# Nanobody variants against a bacterial DUF5666 domain-containing protein

Target, a bacterial DUF5666 domain-containing protein: MKRWILWLAAGIAISVMAGHAHHSIAGVYDSSRQVTIEGIVTEFQFVNPHPFVTVEVKQDSGGAQQWRLDMDNLRELVQAGMTSQTLKPGDRIVVTGSPARAKSQSLYIRRLDRPADGFQYEQVGNSPRIRTPR

Starting nanobody binder, numbered sequentially: QVQLVESGGGMVQPGGSLRLSCAASGFTINEYFMSWVRRAPGKGPEWVSTINDRTGNPYYADSVKGRFTISRDNAKNTLYLQMNSLKPEDTALYYCARLKSGVIDTLDVDHWGQGTQVTVSS

In silico complex, binder last:
């Protein structure tokens, strides 16, 4: 698991850009399953072809697992009101998503909450929705 | 030695309430994500609720949200599940579980209790 986290961080970037995500979300991610994690954001990449978030998830054995959390396309996120500053390293988030069929510690985000300020993100079909605090 | 001992199960009619307890020993309960997991007759295990290690933030399966409340008493090193508005489909063996990680709705558990039976029938 921990060896694959390190390789997955490098490999995830290559795999996502190599095109499994751009062909079909259902082909890459298992929509019949849901997984929920709580962790600390380490990186938010607000880039084409697909924005993604990396998160440290606590491990009992010491250290932490790195998880890659993929989103749909950048244009939809911009239209929903997100920017590169919407999520920042150090943010504690709770994410529910569909696990990747071929990779561990990889999800397509369906719902993301930041409890500290009440920020919410939800992917409804092809349309992301956000609820900002205040 | 890590031990988790559940209690508080029993028979109750639909609409009733029960409070489950899980006494933990061998570790400090607020240093781990802790969960309740249930197993209905003839079914696989089902995640019910998790409480965050540091903050005590609770998380619930949709099927129990609004009816069940997870909590803990760190001074007693004890986890609780308050179950209100019980339904026949809540009938199950309820386990206290210490999670391996912050994967909240997982069955990737490093220590289980022996379980306490909850039966909801008229």
């Amino acid at each position: 698991m921990k060896r694959w986290i390190l390789w997955l961080a490098a490999g995830i970037a290559i795999s996502v850009m190599a095109g499994h995500a751009h062909h079909s979300i259902a082909g890459v991610y298992d929509s019949s399953r849901q997984v929920t994690i709580e962790g600390i954001v380490t990186e938010f990449q607000f880039v084409n072809p697909h924005p993604f978030v990396t998160v440290e998830v606590k491990q009992d054995s010491g250290g932490a697992q790195q998880w890659r959390l993929d989103m749909d396309n950048l244009r939809e996120l911009v239209q929903a009101g997100m920017t590169s500053q919407t999520l920042k390293p150090g943010d504690r988030i709770v994410v529910t998503g569909s696990p990747a069929r071929a990779k561990s510690q990889s999800l397509y985000i369906r719902r993301l909450d930041r409890p500290a300020d009440g920020f919410q993100y939800e992917q409804v079909g092809n349309s992301p929705r956000i609820r900002t605090p205040r | 030695q890590v031990q988790l001992v559940e209690s508080g199960g029993g028979m109750v009619q639909p609409g009733g309430s029960l409070r489950l307890s899980c006494a933990a020993s061998g570790f400090t309960i607020n240093e781990y994500f802790m969960s309740w997991v249930r197993r209905a007759p003839g079914k696989g295990p089902e995640w019910v609720s998790t409480i965050n290690d540091r903050t005590g933030n609770p998380y619930y399966a949709d099927s129990v949200k609004g009816r069940f409340t997870i909590s803990r008493d760190n001074a007693k090193n004890t986890l609780y599940l308050q179950m209100n508005s019980l339904k026949p489909e809540d009938t199950a063996l309820y386990y206290c579980a210490r999670l391996k990680s912050g994967v909240i709705d997982t069955l990737d558990v490093d220590h289980w209790g022996q379980g306490t039976q909850v039966t909801v029938s008229s």

All structures and outcomes here are computed rather than measured, so real binding may differ.

1. The binder's Asn52 hydrogen-bonds to target Glu38, while its Asp110 sits near the like-charged target Asp60. How does predicted affinity change with N52S and D110S? Result: It rises sharply, and this becomes the working design. Ser52 only grazes Glu38, but Ser110 hydrogen-bonds to Asp60, which also gains a salt bridge from binder Arg98. Relief of charge repulsion probably helps, though neither mutation is tested alone.

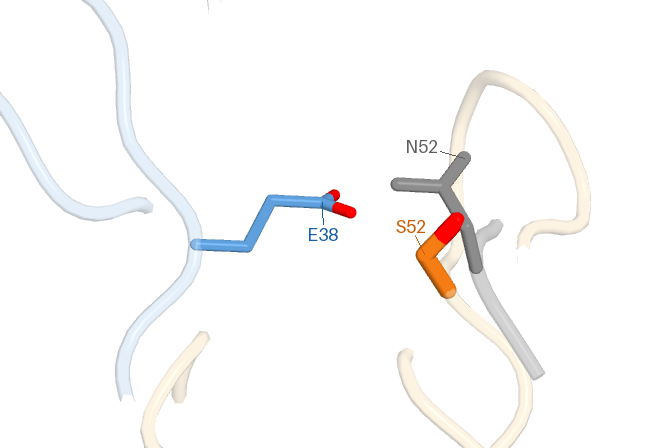
N52S beside target Glu38, with the old side chain gray, the new one orange and the target blue. In every panel, a dashed line is a polar contact in that particular model; the description keeps to bonds found in a majority of the models.

2. Binder Phe33 rests against target Glu38, and binder Val103 against target Ile37 and Trp67. Is F33R with V103H beneficial, detrimental or neutral? Result: Strongly detrimental to predicted binding. No reliable bound structure emerges. Polar replacements may spoil the packing at either site.

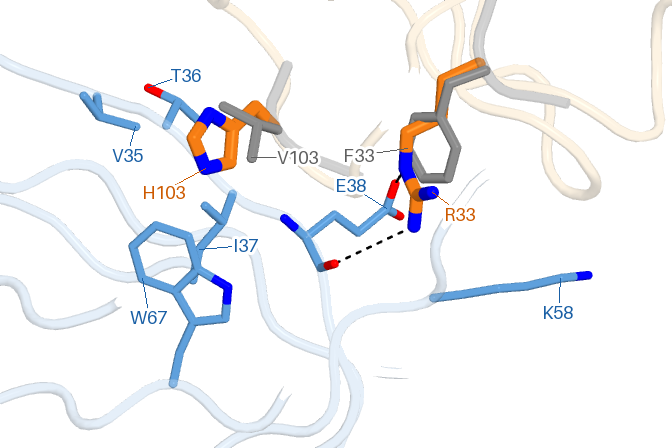
F33R and V103H near target Ile37, Glu38, Lys58 and Trp67.

3. Binder Lys100 pairs backbones with target Asp60, and binder Asp105 hydrogen-bonds to target Thr36. Do K100T and D105L reduce affinity? Result: Yes, predicted affinity drops steeply. The binder cannot be placed with confidence, but leucine's inability to form side-chain hydrogen bonds may contribute.

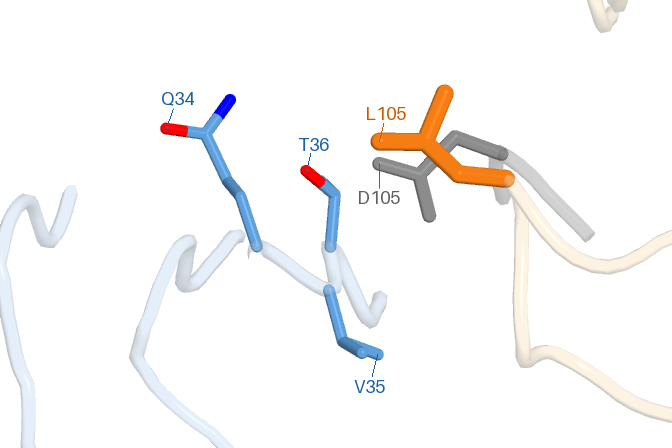
D105L, laid onto the earlier design's pose, near target Gln34, Val35 and Thr36.

4. Binder Arg98 forms a salt bridge with target Asp60, and binder Ile104 lies against target Thr36 and Glu38. Do R98K and I104S make a better binder? Result: No, it is predicted to be far poorer. Its placement is uncertain; a shorter reach at 98 or less packing surface at 104 could be responsible.

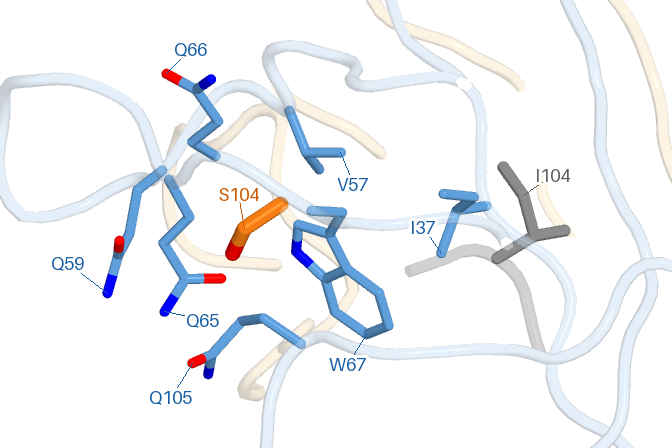
I104S, laid onto the earlier design's pose, with target Ile37, Val57, Gln59 and Trp67.

5. Binder Phe33 leans on target Glu38. What happens to predicted affinity with F33N alone? Result: It falls. Asn33 makes no consistent contact, although binder Ser52 gains a hydrogen bond to Glu38. The ring's packing appears to be worth more than that bond.

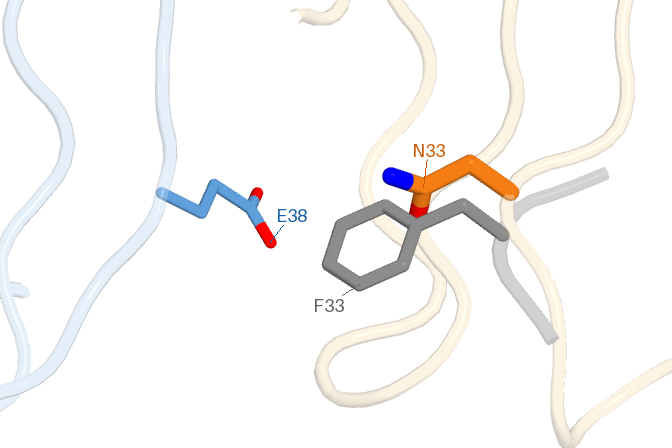
F33N beside target Glu38.

6. Binder Asn57 just brushes target Glu38 and Arg92, while binder Thr106 has no lasting contact. Are N57I and T106P together helpful, harmful or neutral? Result: Very harmful to predicted binding, leaving no dependable pose. The old contacts do not explain this, though proline might distort the binder's CDR3 loop.

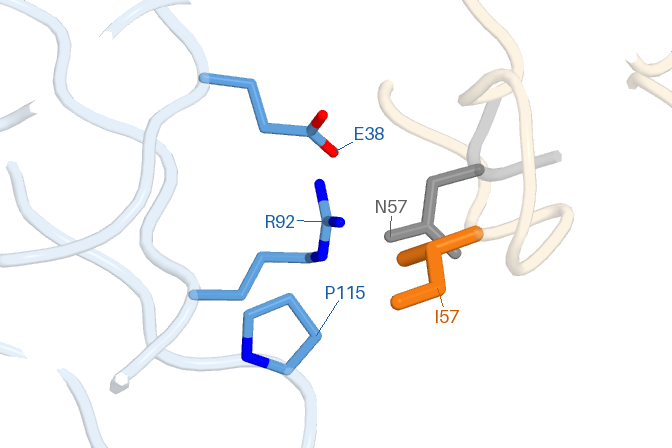
N57I near target Glu38, Arg92 and Pro115.

7. Binder Asp105 touches target Val35 and hydrogen-bonds to target Thr36, while neighbouring binder Thr106 has no steady partner. Do D105N and T106S weaken binding? Result: No, predicted affinity increases, and both join the working design. Asn105 bonds to the backbone of target Gln34 and Thr36, while Ser106 remains unengaged. Unlike aspartate, the amide can donate hydrogen bonds, which may suit this stretch of backbone.

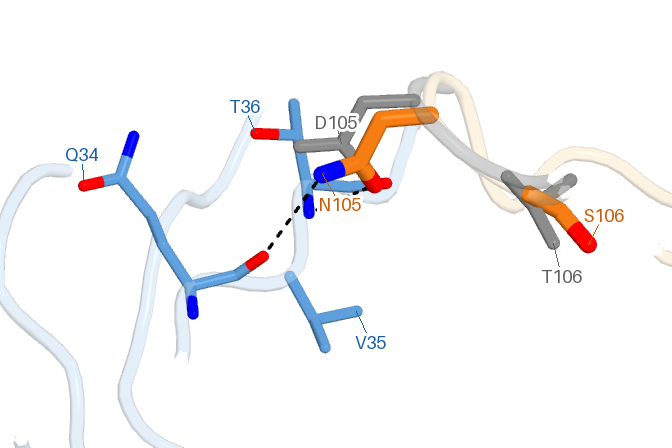
D105N and T106S near target Gln34, Val35 and Thr36.

8. Binder Tyr32 rests on target Asp60, and binder Gly102 pairs backbones with target Glu38 and Lys58. Does the Y32S and G102I version outperform the working design? Result: No, its predicted binding is much weaker, with no trustworthy pose. Branched isoleucine may crowd the backbone pairing, and losing the tyrosine ring may also matter.

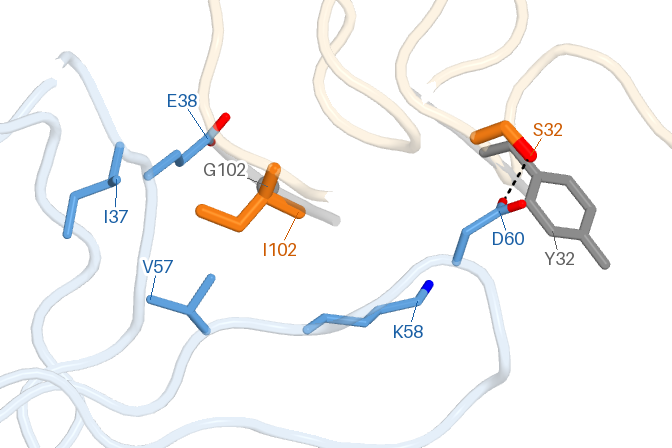
Y32S and G102I near target Glu38, Lys58 and Asp60.

9. Binder Tyr32 meets target Asp60 through packing alone. How does Y32K affect predicted affinity? Result: It rises, and the working design takes Lys32. The lysine forms a salt bridge with Asp60 and a hydrogen bond to its backbone, suggesting that a complementary charge serves better here than a ring.

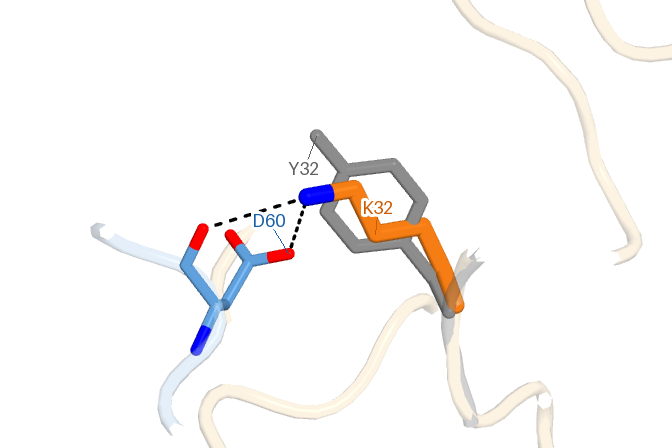
Y32K beside target Asp60, with the old binder laid onto the new pose.

10. Binder Asn105 bonds to the target backbone at Gln34 and Thr36, and binder Asp108 skims target Ile12. Is N105L with D108A beneficial, detrimental or neutral? Result: Highly detrimental in the prediction. Leu105 merely rests on Thr36, Ala108 has no stable contact, and binder Ile104 loses its packing against target Ile37. The missing hydrogen bonds are a plausible cause, though the mutations are not separated.

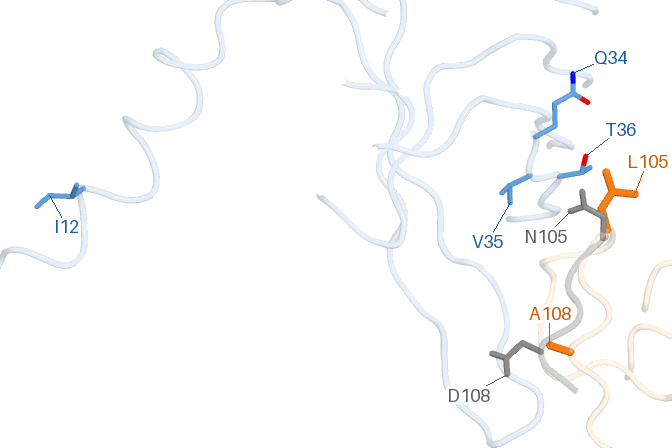
N105L and D108A with target Ile12, Gln34, Val35 and Thr36.

11. Binder Asn105 links the backbones of target Gln34 and Thr36. Does N105D alone lower affinity? Result: Yes, predicted affinity decreases. Asp105 touches target Val35 and bonds to Thr36, but not to Gln34. Since binder Ser106 stays, this isolates the advantage of asparagine, probably its bond to Gln34.

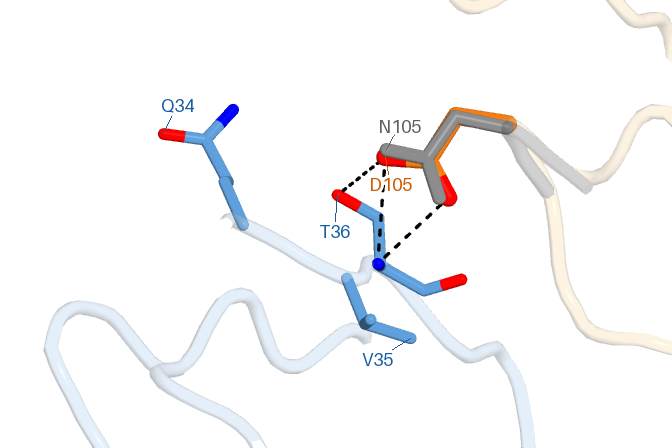
N105D near target Gln34, Val35 and Thr36.

12. Binder Ser101 sits against target Gln59, and binder Asn105 bonds to target Gln34 and Thr36. Is the binder better with S101T and N105D? Result: No, it is predicted to be much poorer. Thr101 still meets Gln59, while Asp105 bonds only to the Thr36 backbone. The loss exceeds that from N105D alone, so threonine may add a cost that its own contacts do not explain.

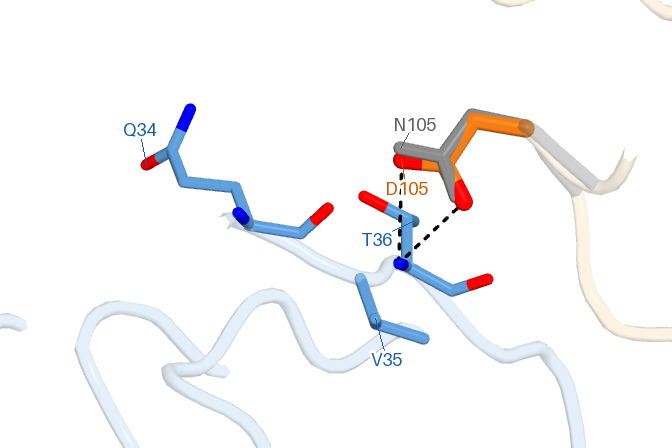
N105D beside target Gln34, Val35 and Thr36.

13. Binder Glu31 scarcely reaches target Lys58, while binder Lys32 forms a salt bridge with target Asp60. What do E31D and K32Y do to predicted affinity? Result: It falls. Asp31 remains marginal, and Tyr32 offers Asp60 only packing. Losing lysine's charge pairing could account for this, consistent with round 9.

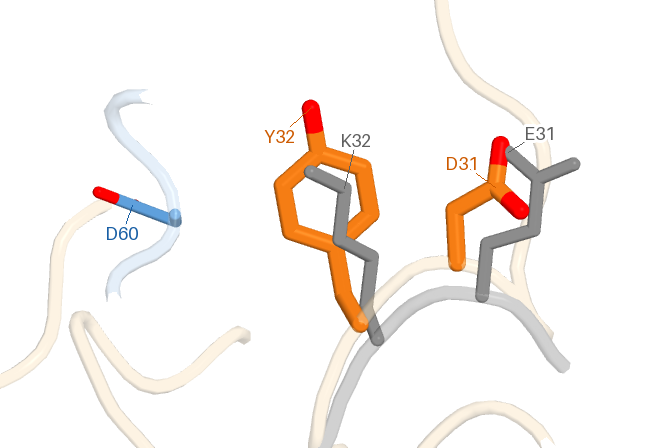
E31D and K32Y with target Asp60.

14. Binder Val103 nestles against target Ile37 and Trp67, and binder Ser110 hydrogen-bonds to target Asp60. Do V103I and S110D help, hurt or change nothing? Result: They greatly hurt predicted binding. Ile103 keeps the same partners, but Asp110 puts negative charge beside Asp60, which loses its salt bridge to binder Arg98 and its backbone bond to binder Lys32. Repulsion seems the likelier cause, although the extra bulk at 103 may contribute.

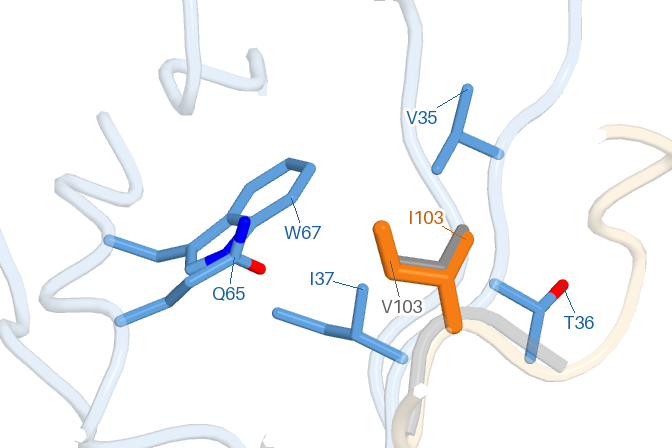
V103I near target Val35, Thr36, Ile37 and Trp67.

15. Binder Lys32 pairs with target Asp60, and binder Asn105 with target Gln34 and Thr36. Does combining K32Y and N105D reduce affinity? Result: Yes, predicted affinity decreases greatly. Tyr32 only leans on Asp60, Asp105 holds Thr36 without Gln34, and binder Thr55 loses contact with target Arg92. Two individually unfavorable changes appear to add up.

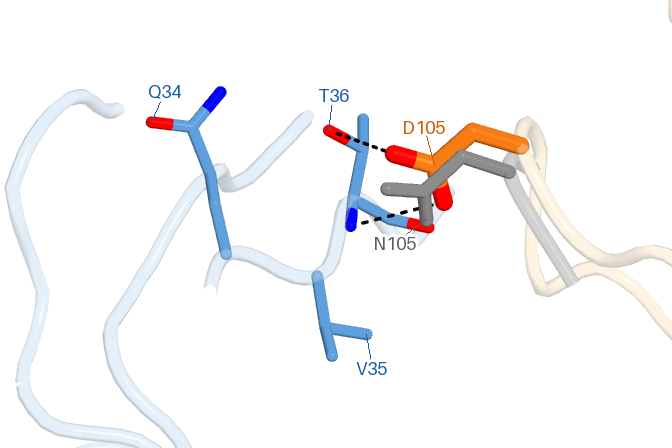
N105D with target Gln34, Val35 and Thr36.

16. Binder Gly102 makes backbone hydrogen bonds with target Glu38 and Lys58. Does G102S give a better binder? Result: No, the two are predicted to be on par, and the working design keeps glycine. Ser102 preserves the pairing and adds bonds to both residues, while binder Thr55 loses contact with target Arg92. A small side chain seems to fit without net benefit.

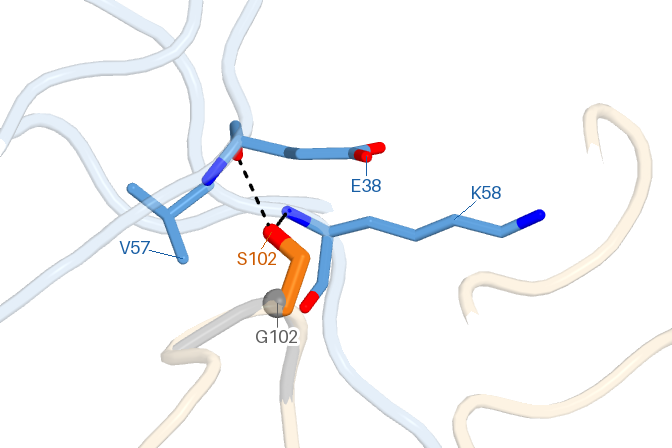
G102S near target Glu38, Val57 and Lys58.

17. Binder Asp53 forms a salt bridge with target Lys58 close to the like-charged target Glu38, and binder Asn105 bonds to target Gln34 and Thr36. How does predicted affinity respond to D53E and N105S? Result: It falls sharply. Glu53 keeps the salt bridge, Ser105 bonds only to Thr36, and binder Lys32 loses its bond to the backbone of target Asp60. Serine may be too short to reach Gln34, and the longer glutamate may disturb nearby contacts.

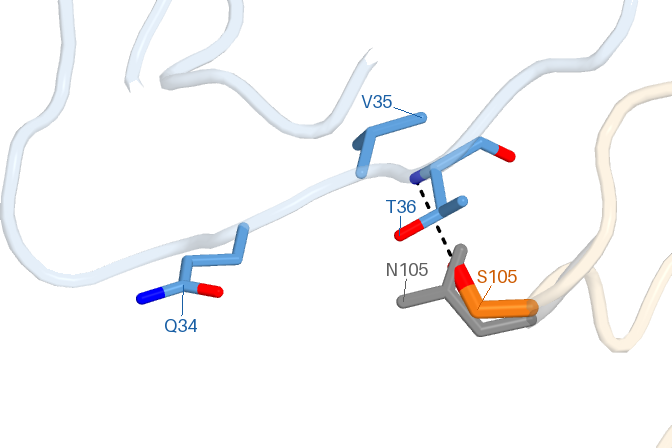
N105S near target Gln34, Val35 and Thr36.

The best design overall is the working design from round 9. It carries Y32K, N52S, D105N, T106S and D110S, and is predicted to bind far better than the start.

Final sequence: QVQLVESGGGMVQPGGSLRLSCAASGFTINEKFMSWVRRAPGKGPEWVSTISDRTGNPYYADSVKGRFTISRDNAKNTLYLQMNSLKPEDTALYYCARLKSGVINSLDVSHWGQGTQVTVSS

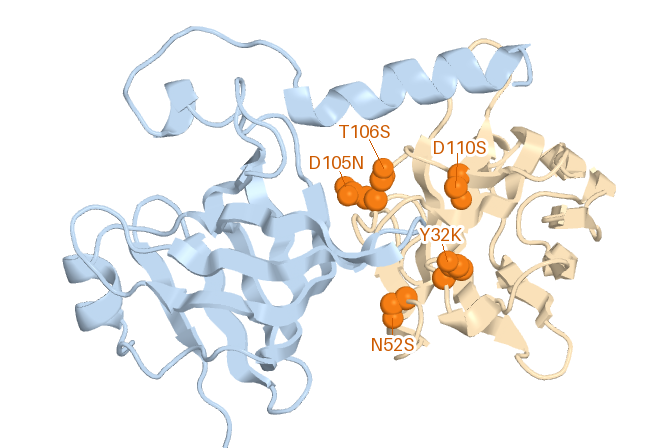
The whole final complex, with the target pale blue, the binder pale orange and side chains that differ from the start as orange spheres.

What does this target want from a binder? The predictions favor a CDR3 whose backbone, at positions 100, 102 and 104, pairs with target Asp60, Lys58, Glu38 and Thr36. Along that loop they favor glycine or serine at 102, nonpolar Val103 and Ile104 against target Ile37, and asparagine at 105 to reach the backbone of target Gln34 and Thr36. Around target Asp60, they favor positive side chains at binder positions 32 and 98, with neutral serine at 110. Binder Phe33 and Tyr59 engage target Glu38, and binder Asp53 pairs with target Lys58. The binder's framework residues Pro45 and Trp112, never varied, rest on the target helix around Leu8.

The clearest things to avoid in the binder are aspartate at 105, tyrosine in place of Lys32, and loss of the ring at 33. Negative charge at 110, bulk at 102, polar residues at 103 or 104, leucine or serine at 105 and proline at 106 also look unfavorable in the predictions, though that evidence comes only from paired mutations.